Shaping a minibinder against an HNH endonuclease

The target was an HNH endonuclease from Alphaproteobacteria, possibly a single domain of it: MRDDFTQATAQRLAKRVGFRCSNPGCRKPTSGPGADGGTISLGVAAHITAASQGGPRFNEHLTTEGRRAGENGIWLCQQCSRLVDADDSAFDVADLIEWKTFAEAAAAVELRGYVVRKGRDFASLEAKMPELIGERRTDIHSEPLTREIIALYKYMIYNPGLIPFFCYYYEDHDELLAKLQIFENYGAIYDVRRNDVPRWNFSEDFAEYLLGQ

The starting binder had 70 residues: MASKEELRQKASAALKKLLERAKERGDSSRASTASSLLLEIDSKGFFDTESEKVYDIALLLYFGYDVEPR

Computed backbone of the complex, before any changes:
């Protein structure tokens, strides 16, 4: 026997977090437009402590009402719901309560007119690669509207066309492509290949970071 | 309902955690935000509208989210 949430409780859980997954590492939207004016709903009202005996984080001391109460629910996308149930040693009750509180805080702060977005740790990236970032800081200060970066060997003849760019040379930087992959992983640049020459753009967040220093 | 003073104290504790964590990570942007909020709490002693947001903002900052006025 499962102590399932009512439809009303599930809807309340979803509304309280603006229909986004409560996992801070995810935040996927879980509702949107469907066919013919209908809606798509991709979220789950997941139990923080299991709905039935033998389930993950089950608390035998809760009543049926306690297990079905909104206090025991967290709104997640289906992927995150499966993850926390499959790996319950990695996700305890306190973790899920913290996620729930975070997601409700995000909704409340947005309702007050704030912009909430996932930050990117460019300071940590700069600590790892200060010379490479220093070159781009110098470049972007001299040409603040340029976003494109290419990688070339010094012997190559390259015709850029009409788009201004900055250039790294392989000869100047050990493991240049591996370092640029790390930039991409941090969200500092993204791939914009147009031909056989590797090329990227600064993300706007990274451009702002460089220009603010 | 929890008192406004209790809410402010919880937010201050979370901000201190966020400041310490931001310093450990070398995140000057998040450290500056946390420091400014802590300073505002200390200097004003009480602020009605700001105290209701401070817990939420501290938690968002703790999980790596930026918060900006629109």
């Amino acid at each position: 026997m499962r102590d399932d949430f009512t439809q009303a409780t599930a809807q309340r859980l979803a509304k309280r977090v603006g229909f986004r997954c409560s996992n801070p590492g995810c935040r996927k939207p879980t509702s949107g437009p469907g066919a013919d004016g209908g809606t798509i709903s991709l979220g789950v009202a997941a139990h923080i402590t299991a709905a039935s005996q033998g389930g993950p984080r089950f608390n035998e001391h809760l009543t049926t009402e306690g297990r079905r109460a909104g206090e025991n629910g967290i709104w997640l996308c289906q992927q995150c719901s499966r993850l926390v149930d499959a790996d319950d040693s990695a996700f305890d009750v306190a973790d899920l309560i913290e996620w729930k509180t975070f997601a409700e805080a995000a909704a409340a702060v947005e309702l007050r007119g704030y912009v909430v977005r996932k930050g990117r740790d460019f300071a940590s990236l700069e600590a790892k690669m200060p010379e490479l970032i220093g070159e781009r800081r110098t470049d972007i200060h001299s040409e603040p509207l340029t976003r494109e970066i290419i990688a070339l060997y010094k012997y190559m003849i390259y015709n850029p066309g009409l788009i201004p760019f900055f250039c790294y040379y392989y000869e100047d930087h050990d493991e240049l492509l591996a370092k640029l992959q790390i930039f991409e992983n941090y969200g500092a640049i993204y791939d914009v290949r147009r031909n056989d020459v590797p090329r990227w753009n600064f993300s706007e967040d990274f451009a702002e970071y460089l220009l603010g220093q | 309902m929890a008192s406004k003073e209790e809410l402010r104290q919880k937010a201050s504790a979370a901000l201190k955690k966020l400041l310490e964590r931001a310093k450990e990570r070398g995140d000057s942007s998040r450290a500056s935000t946390a420091s400014s909020l802590l300073l505002e709490i200390d200097s004003k002693g009480f602020f009605d509208t700001e105290s209701e947001k401070v817990y939420d903002i501290a938690l968002l900052l703790y999980f790596g989210y930026d918060v900006e006025p629109r």

The site combined a helical face of the target, from Glu98 to Arg112, with a strand from Tyr114 to Lys118 and a loop bearing Pro24 and Arg27. The binder laid its third helix on the helical face and paired its only strand with the target's strand.

All structures and outcomes here were predicted by computer, and none was measured. Each step made one or more swaps in the parent sequence, meaning the best design up to that point.

For the binder carrying Gly64→Gln/Tyr65→Glu, predicted association was strongly disfavored relative to the parent sequence. Binder Tyr65 had hydrogen-bonded to the backbone of target Pro24 and nestled among Pro24, Arg27, Phe102 and Val116 to Lys118. In the loop just before it, Gly64 had made a backbone hydrogen bond with target Gly119. The variant could not be placed reliably. Burying a charge in place of an aromatic ring was probably costly, though losing glycine's flexibility may also have mattered.

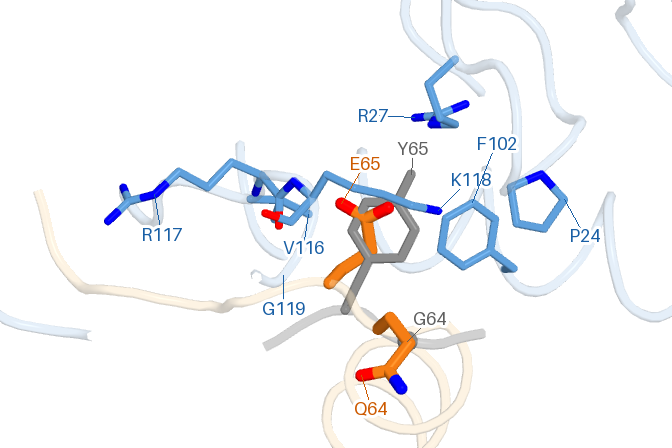
Gly64→Gln/Tyr65→Glu, with old side chains in gray, new ones in orange, and target residues including Pro24, Phe102 and Gly119 in blue. Throughout, dashed lines are the polar contacts of just the one model drawn; some don't hold up in repeat predictions, and the text doesn't count them.

The next step tested Arg25→Ser/Leu60→Asn, and the result was a far looser predicted binder than the parent sequence. Binder Arg25, in the first helix, had no lasting contact, whereas Leu60, in the third, had rested against target Phe102, Ala105, Ala106, Val109 and Val116. No dependable complex emerged. A polar amide on this nonpolar patch seemed the likelier cause, although the swaps were not separated.

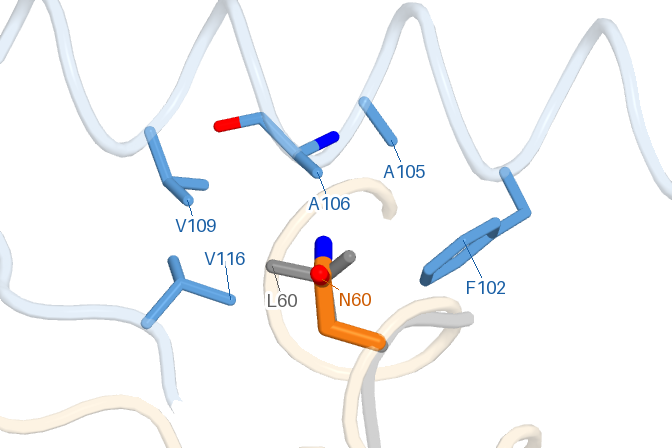
Leu60→Asn with target Phe102, Ala105, Ala106, Val109 and Val116.

Leu59→Ala/Asp66→Val was evaluated, and this binder was predicted to bind more weakly than the parent sequence. Leu59, on the binder's third helix, had pressed on target Thr101 and Phe102, which alanine only grazed. On the binder's strand, Val66 kept the backbone bond to target Arg117 and added packing against Arg117 and Gly119. Other contacts shifted too, but the lost bulk at position 59 may have outweighed any gains.

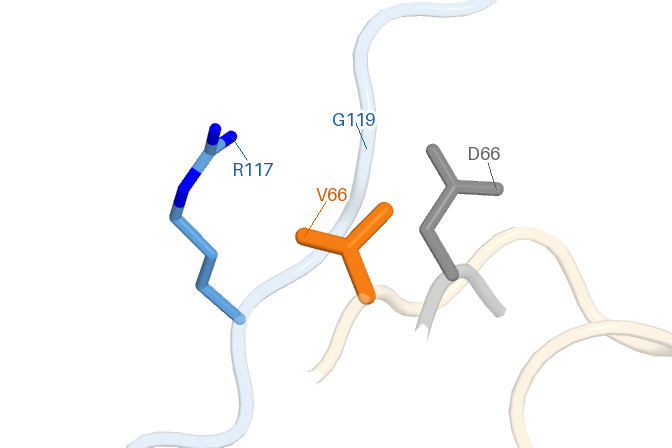
Asp66→Val with target Arg117 and Gly119.

According to the prediction, the Phe63→Gln/Arg70→Gln variant bound better than the parent sequence, and both swaps were carried forward. At the end of the binder's third helix, Gln63 still lay against target Pro24 and Phe102 and added a hydrogen bond to Glu98, which phenylalanine could not offer. The binder's terminal Gln70 kept the backbone bond to target Gly113 and the contact with Val115, while binder Leu59 gained contact with target Ala105. The new hydrogen bond was a plausible explanation, but neither swap was tested alone.

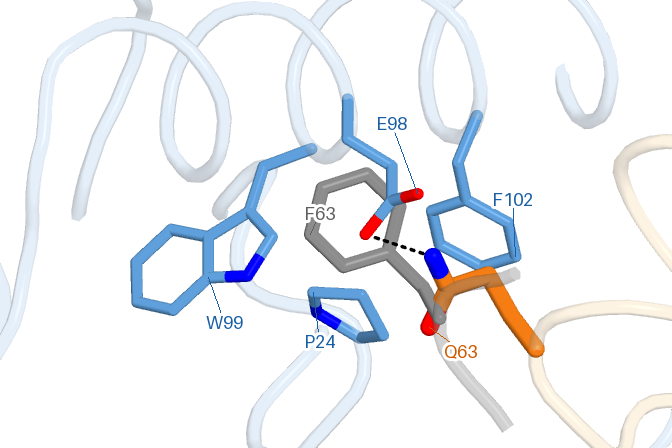
Phe63→Gln with target Pro24, Glu98, Trp99 and Phe102.

Tyr62→Val versus the parent sequence gave a large advantage in predicted binding to the parent. Tyr62, on the binder's third helix, had leaned on target Glu98, which valine scarcely reached. That was a small loss of contact for so large an effect, so the ring may also have supported the binder's own structure.

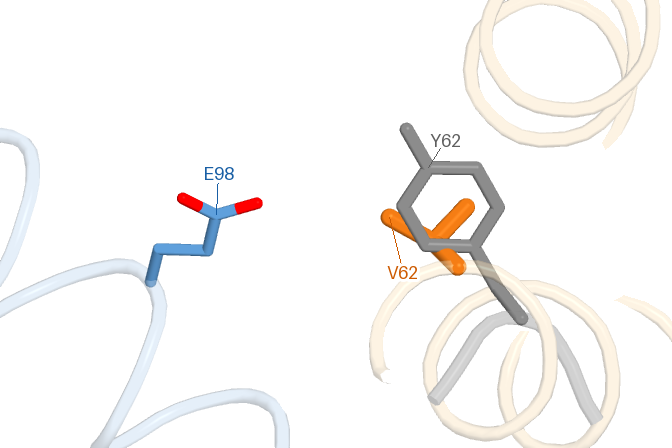
Tyr62→Val with target Glu98.

With Glu52→Leu/Tyr65→Met, computed association was heavily disfavored relative to the parent sequence. Glu52, on the binder's third helix, had only brushed target Arg112, and the variant had no trustworthy placement. Methionine is hydrophobic, but it lacks both the flat ring of binder Tyr65 and a hydroxyl to offer the backbone of target Pro24. Together with the earlier glutamate, this suggested a pocket suited to tyrosine, although each replacement came with a second swap.

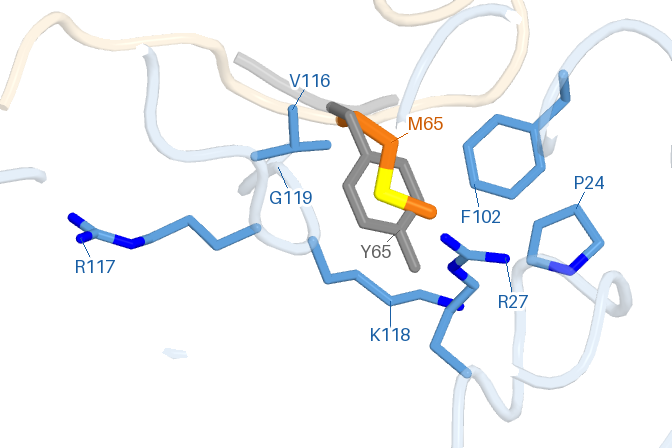
Tyr65→Met with target residues including Pro24, Arg27, Phe102 and Val116.

Next came Gln70→Leu, giving a binder modelled to be about as tight as the parent sequence, which was retained. Leucine kept the backbone bond to target Gly113 and the packing on Val115, and also settled against Gly113. At the binder's tip, extra nonpolar surface apparently counted for little.

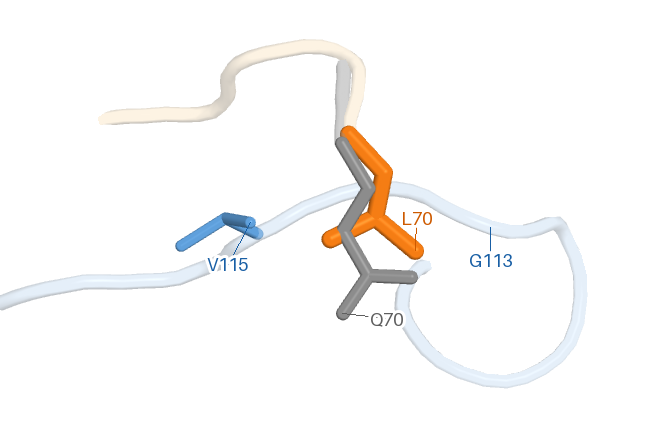
Gln70→Leu with target Gly113 and Val115, the old binder overlaid on the new pose.

Glu68→Asp was evaluated, and this binder was expected to bind about as strongly as the parent sequence. This strand position kept its backbone bond to target Val115, and aspartate formed a salt bridge with target Arg117. Exposed ion pairs compete with water, which may explain why the bridge brought no clear benefit. The swap was not kept.

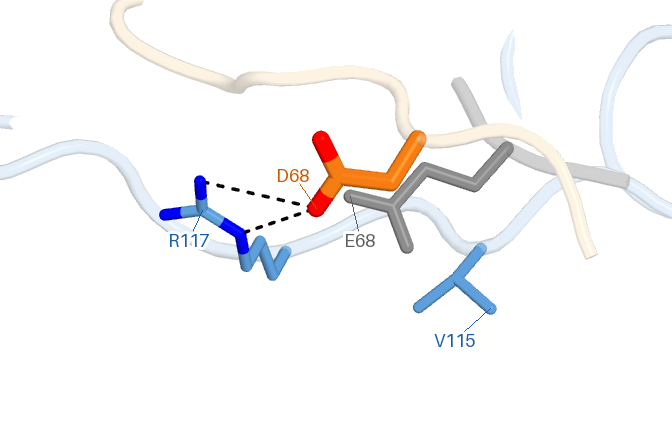
Glu68→Asp with target Val115 and Arg117.

By the prediction, the Leu7→Lys variant bound worse than the parent sequence. Neither residue, in the binder's first helix, made steady contact with the target, so the interface did not explain the result. A charge in place of leucine may have disturbed packing within the binder.

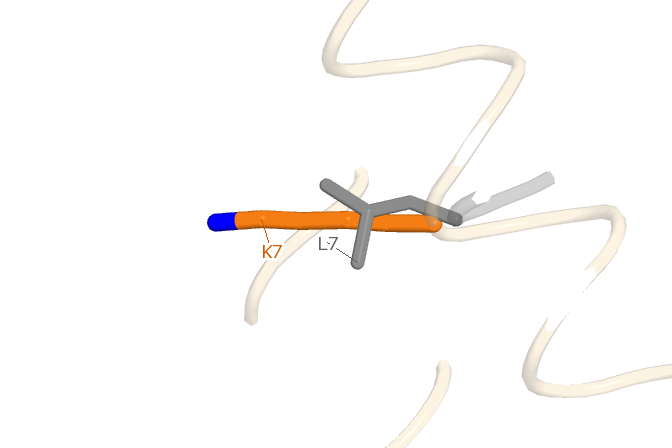
Leu7→Lys, with no target residue near enough to be drawn.

Between Arg25→Lys/Tyr62→Ala and the parent sequence, predicted binding favored the parent by a wide margin. Binder Arg25 had only skimmed target Ala123, and lysine formed a salt bridge with target Asp121. Binder Ala62, however, lost touch with target Glu98. Since valine alone at position 62 had also been very costly, removal of the tyrosine was the likelier cause.

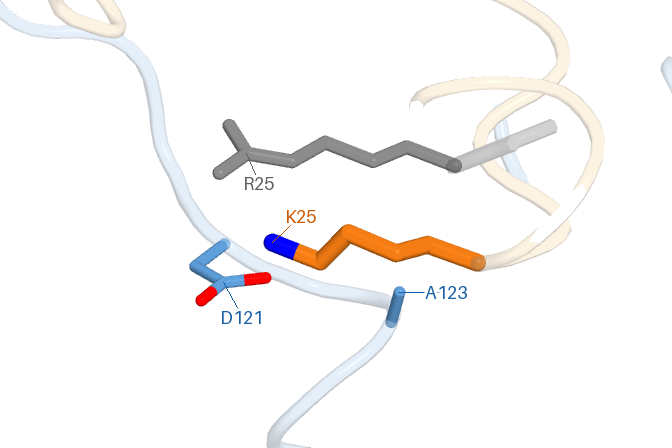
Arg25→Lys with target Asp121 and Ala123.

For the binder carrying Leu59→Tyr, modelled association was disfavored relative to the parent sequence. Tyrosine still met target Thr101 and Ala105, but its neighbors shifted. Binder Leu60 lost target Ala106 and binder Gln63 lost target Pro24 and Phe102, although binder Ile57 gained target Tyr114. The larger ring seemed to change how the whole helix was seated.

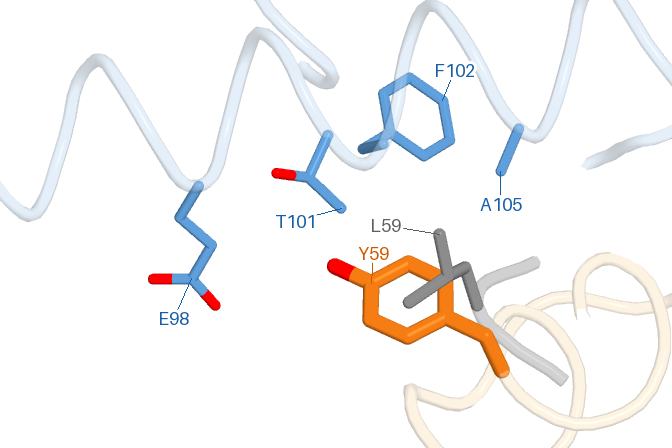
Leu59→Tyr with target Glu98, Thr101, Phe102 and Ala105.

The following step tested Leu59→Ser, and the result was a looser predicted binder than the parent sequence. Small, polar serine gave up the contacts with target Thr101 and Ala105. Read alongside alanine and tyrosine, it suggested that this position suited a nonpolar side chain of medium size.

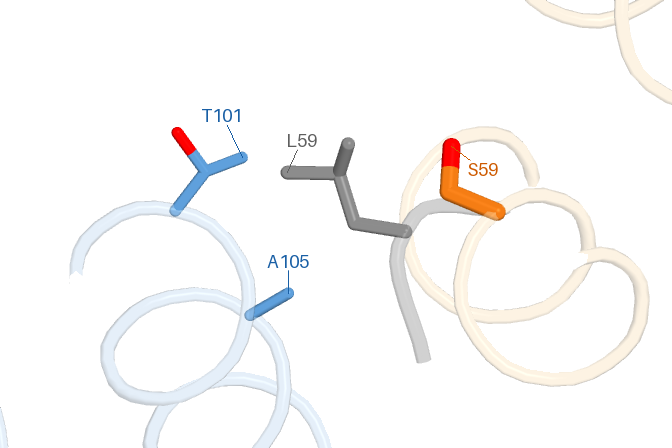
Leu59→Ser with target Thr101 and Ala105.

Glu68→Arg was evaluated, and this binder was computed to bind about as strongly as the parent sequence, which stayed in place. The backbone bond to target Val115 survived, while the new positive charge sat near target Arg117. Tolerance of a charge reversal implied that this position worked mainly through its backbone.

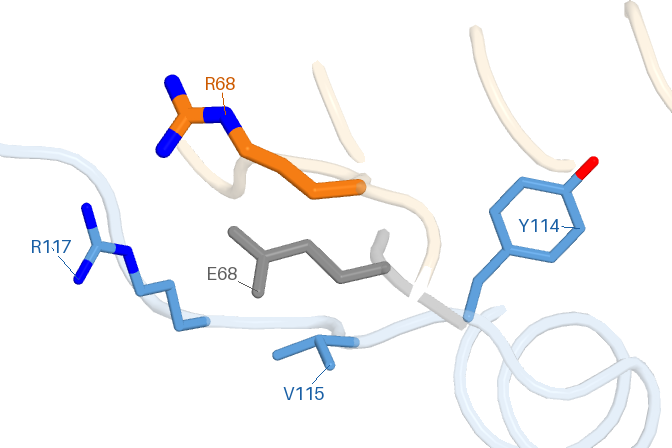
Glu68→Arg with target Tyr114, Val115 and Arg117.

According to the prediction, the Lys53→Met variant bound better than the parent sequence, and it became the new parent. On the binder's third helix, lysine had lain against target Arg112 and Tyr114 and hydrogen-bonded to the latter. Methionine gave up that bond, kept the packing and also reached target Val109. Elsewhere, binder Ser28 gained a hydrogen bond to the backbone of target Gly212. An uncharged, flexible chain probably fitted the nonpolar surface better and avoided placing a positive charge beside the arginine.

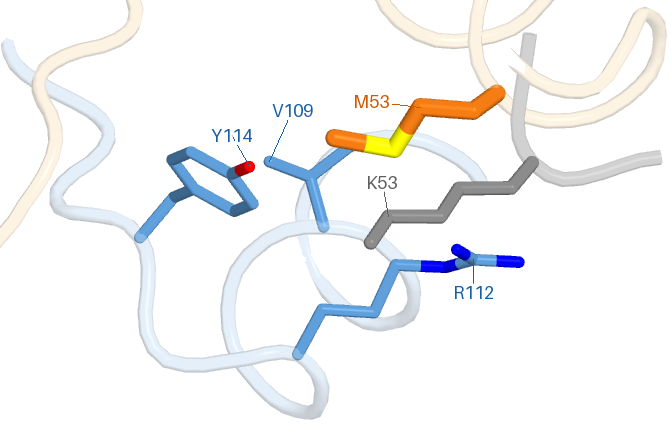
Lys53→Met with target Val109, Arg112 and Tyr114.

Leu59→Ile/Leu60→Val versus the parent sequence gave the advantage in predicted binding to the variant, and both swaps were kept. Binder Ile59 added target Phe102 to its contacts with Thr101 and Ala105. Binder Val60 held target Ala105 and Ala106 but no longer reached Phe102, Val109 or Val116. A salt bridge formed between binder Asp56 and target Arg112, while one between binder Lys17 and target Glu98 disappeared. The reshaped nonpolar pair may have let the helix settle more comfortably, but neither swap could be credited alone.

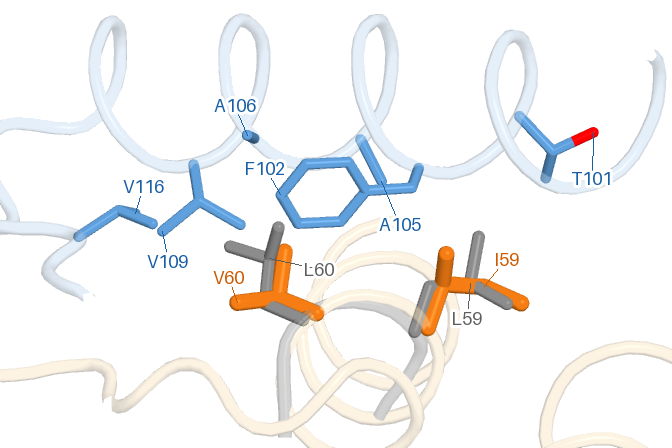
Leu59→Ile/Leu60→Val with target Thr101, Phe102, Ala105, Ala106, Val109 and Val116.

For the binder carrying Ser32→Arg, predicted association was about on par with the parent sequence, and the swap was not adopted. Neither side chain, on the binder's second helix, engaged the target consistently, which presumably left room for the added size and charge.

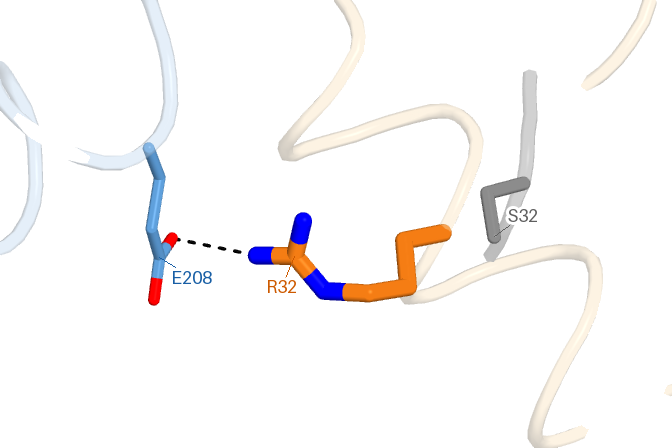
Ser32→Arg with target Glu208.

Then came Arg30→Tyr/Glu52→Tyr, giving a binder predicted to be much looser than the parent sequence. Binder Arg30, in the second helix, had lightly touched target Gly119, as binder Glu52 had target Arg112, and neither tyrosine found a stable partner. Binder Gln63 lost its hydrogen bond to target Glu98, although the binder's tail gained contacts with target Gly113 and Tyr114. These changes did not readily explain so large a drop, and the charged residues may have helped the binder's own fold.

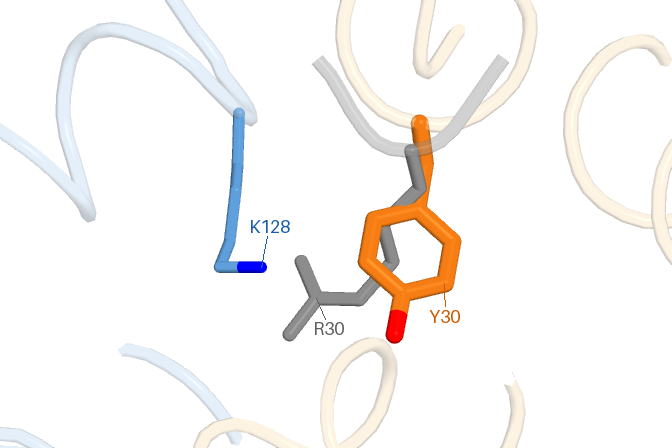
Arg30→Tyr with target Lys128, the old binder overlaid on the new pose.

By the prediction, the Asp56→Asn/Glu68→Thr variant bound much like the parent sequence, and neither swap was kept. On the binder's third helix, Asn56 stayed against target Ala105 but lost the salt bridge to Arg112. Binder Thr68 kept its backbone bond to target Val115, shedding both a salt bridge with Arg117 and a like-charge approach to Asp205. Either these charges contributed little or their effects offset one another.

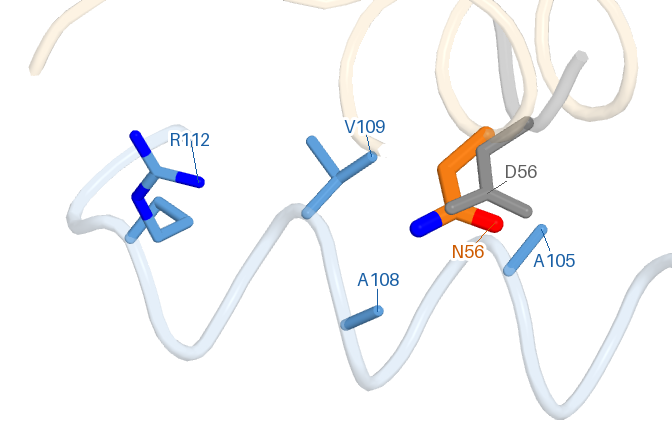
Asp56→Asn with target Ala105, Ala108, Val109 and Arg112.

The best design overall carried Lys53→Met/Leu59→Ile/Leu60→Val/Phe63→Gln/Arg70→Gln. It was predicted to bind far better than the starting binder, with a confidently modelled interface.

Its sequence was: MASKEELRQKASAALKKLLERAKERGDSSRASTASSLLLEIDSKGFFDTESEMVYDIAIVLYQGYDVEPQ

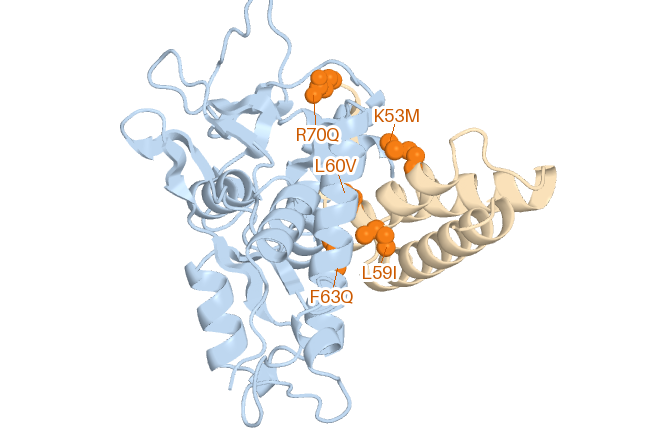
The final complex, with the target in pale blue, the binder in pale orange and side chains that differ from the start as orange spheres.

Taken together, the predictions favored a binder helix that presented medium-sized nonpolar side chains to the target. Met53 covered target Val109, Arg112 and Tyr114, while Ile59 and Val60, introduced together, covered target Thr101, Phe102, Ala105 and Ala106. Near target Glu98, they favored keeping binder Tyr62 and, on the evidence of a paired swap, a hydrogen-bonding glutamine at 63. Binder Tyr65 appeared to anchor the strand between target Pro24 and Phe102. Beyond it, backbone pairing with target Arg117 and Val115 seemed to matter more than side chains, and binder positions 68 and 70 tolerated varied chemistry.

The predictions disfavored a small or aromatic residue at binder position 59, a smaller one at 62 and lysine at 7. They also went strongly against paired swaps that replaced Tyr65, made position 60 polar or put tyrosines at 30 and 52. An added salt bridge was no assurance of better predicted binding, which seemed to depend more on well-fitted packing and a paired strand.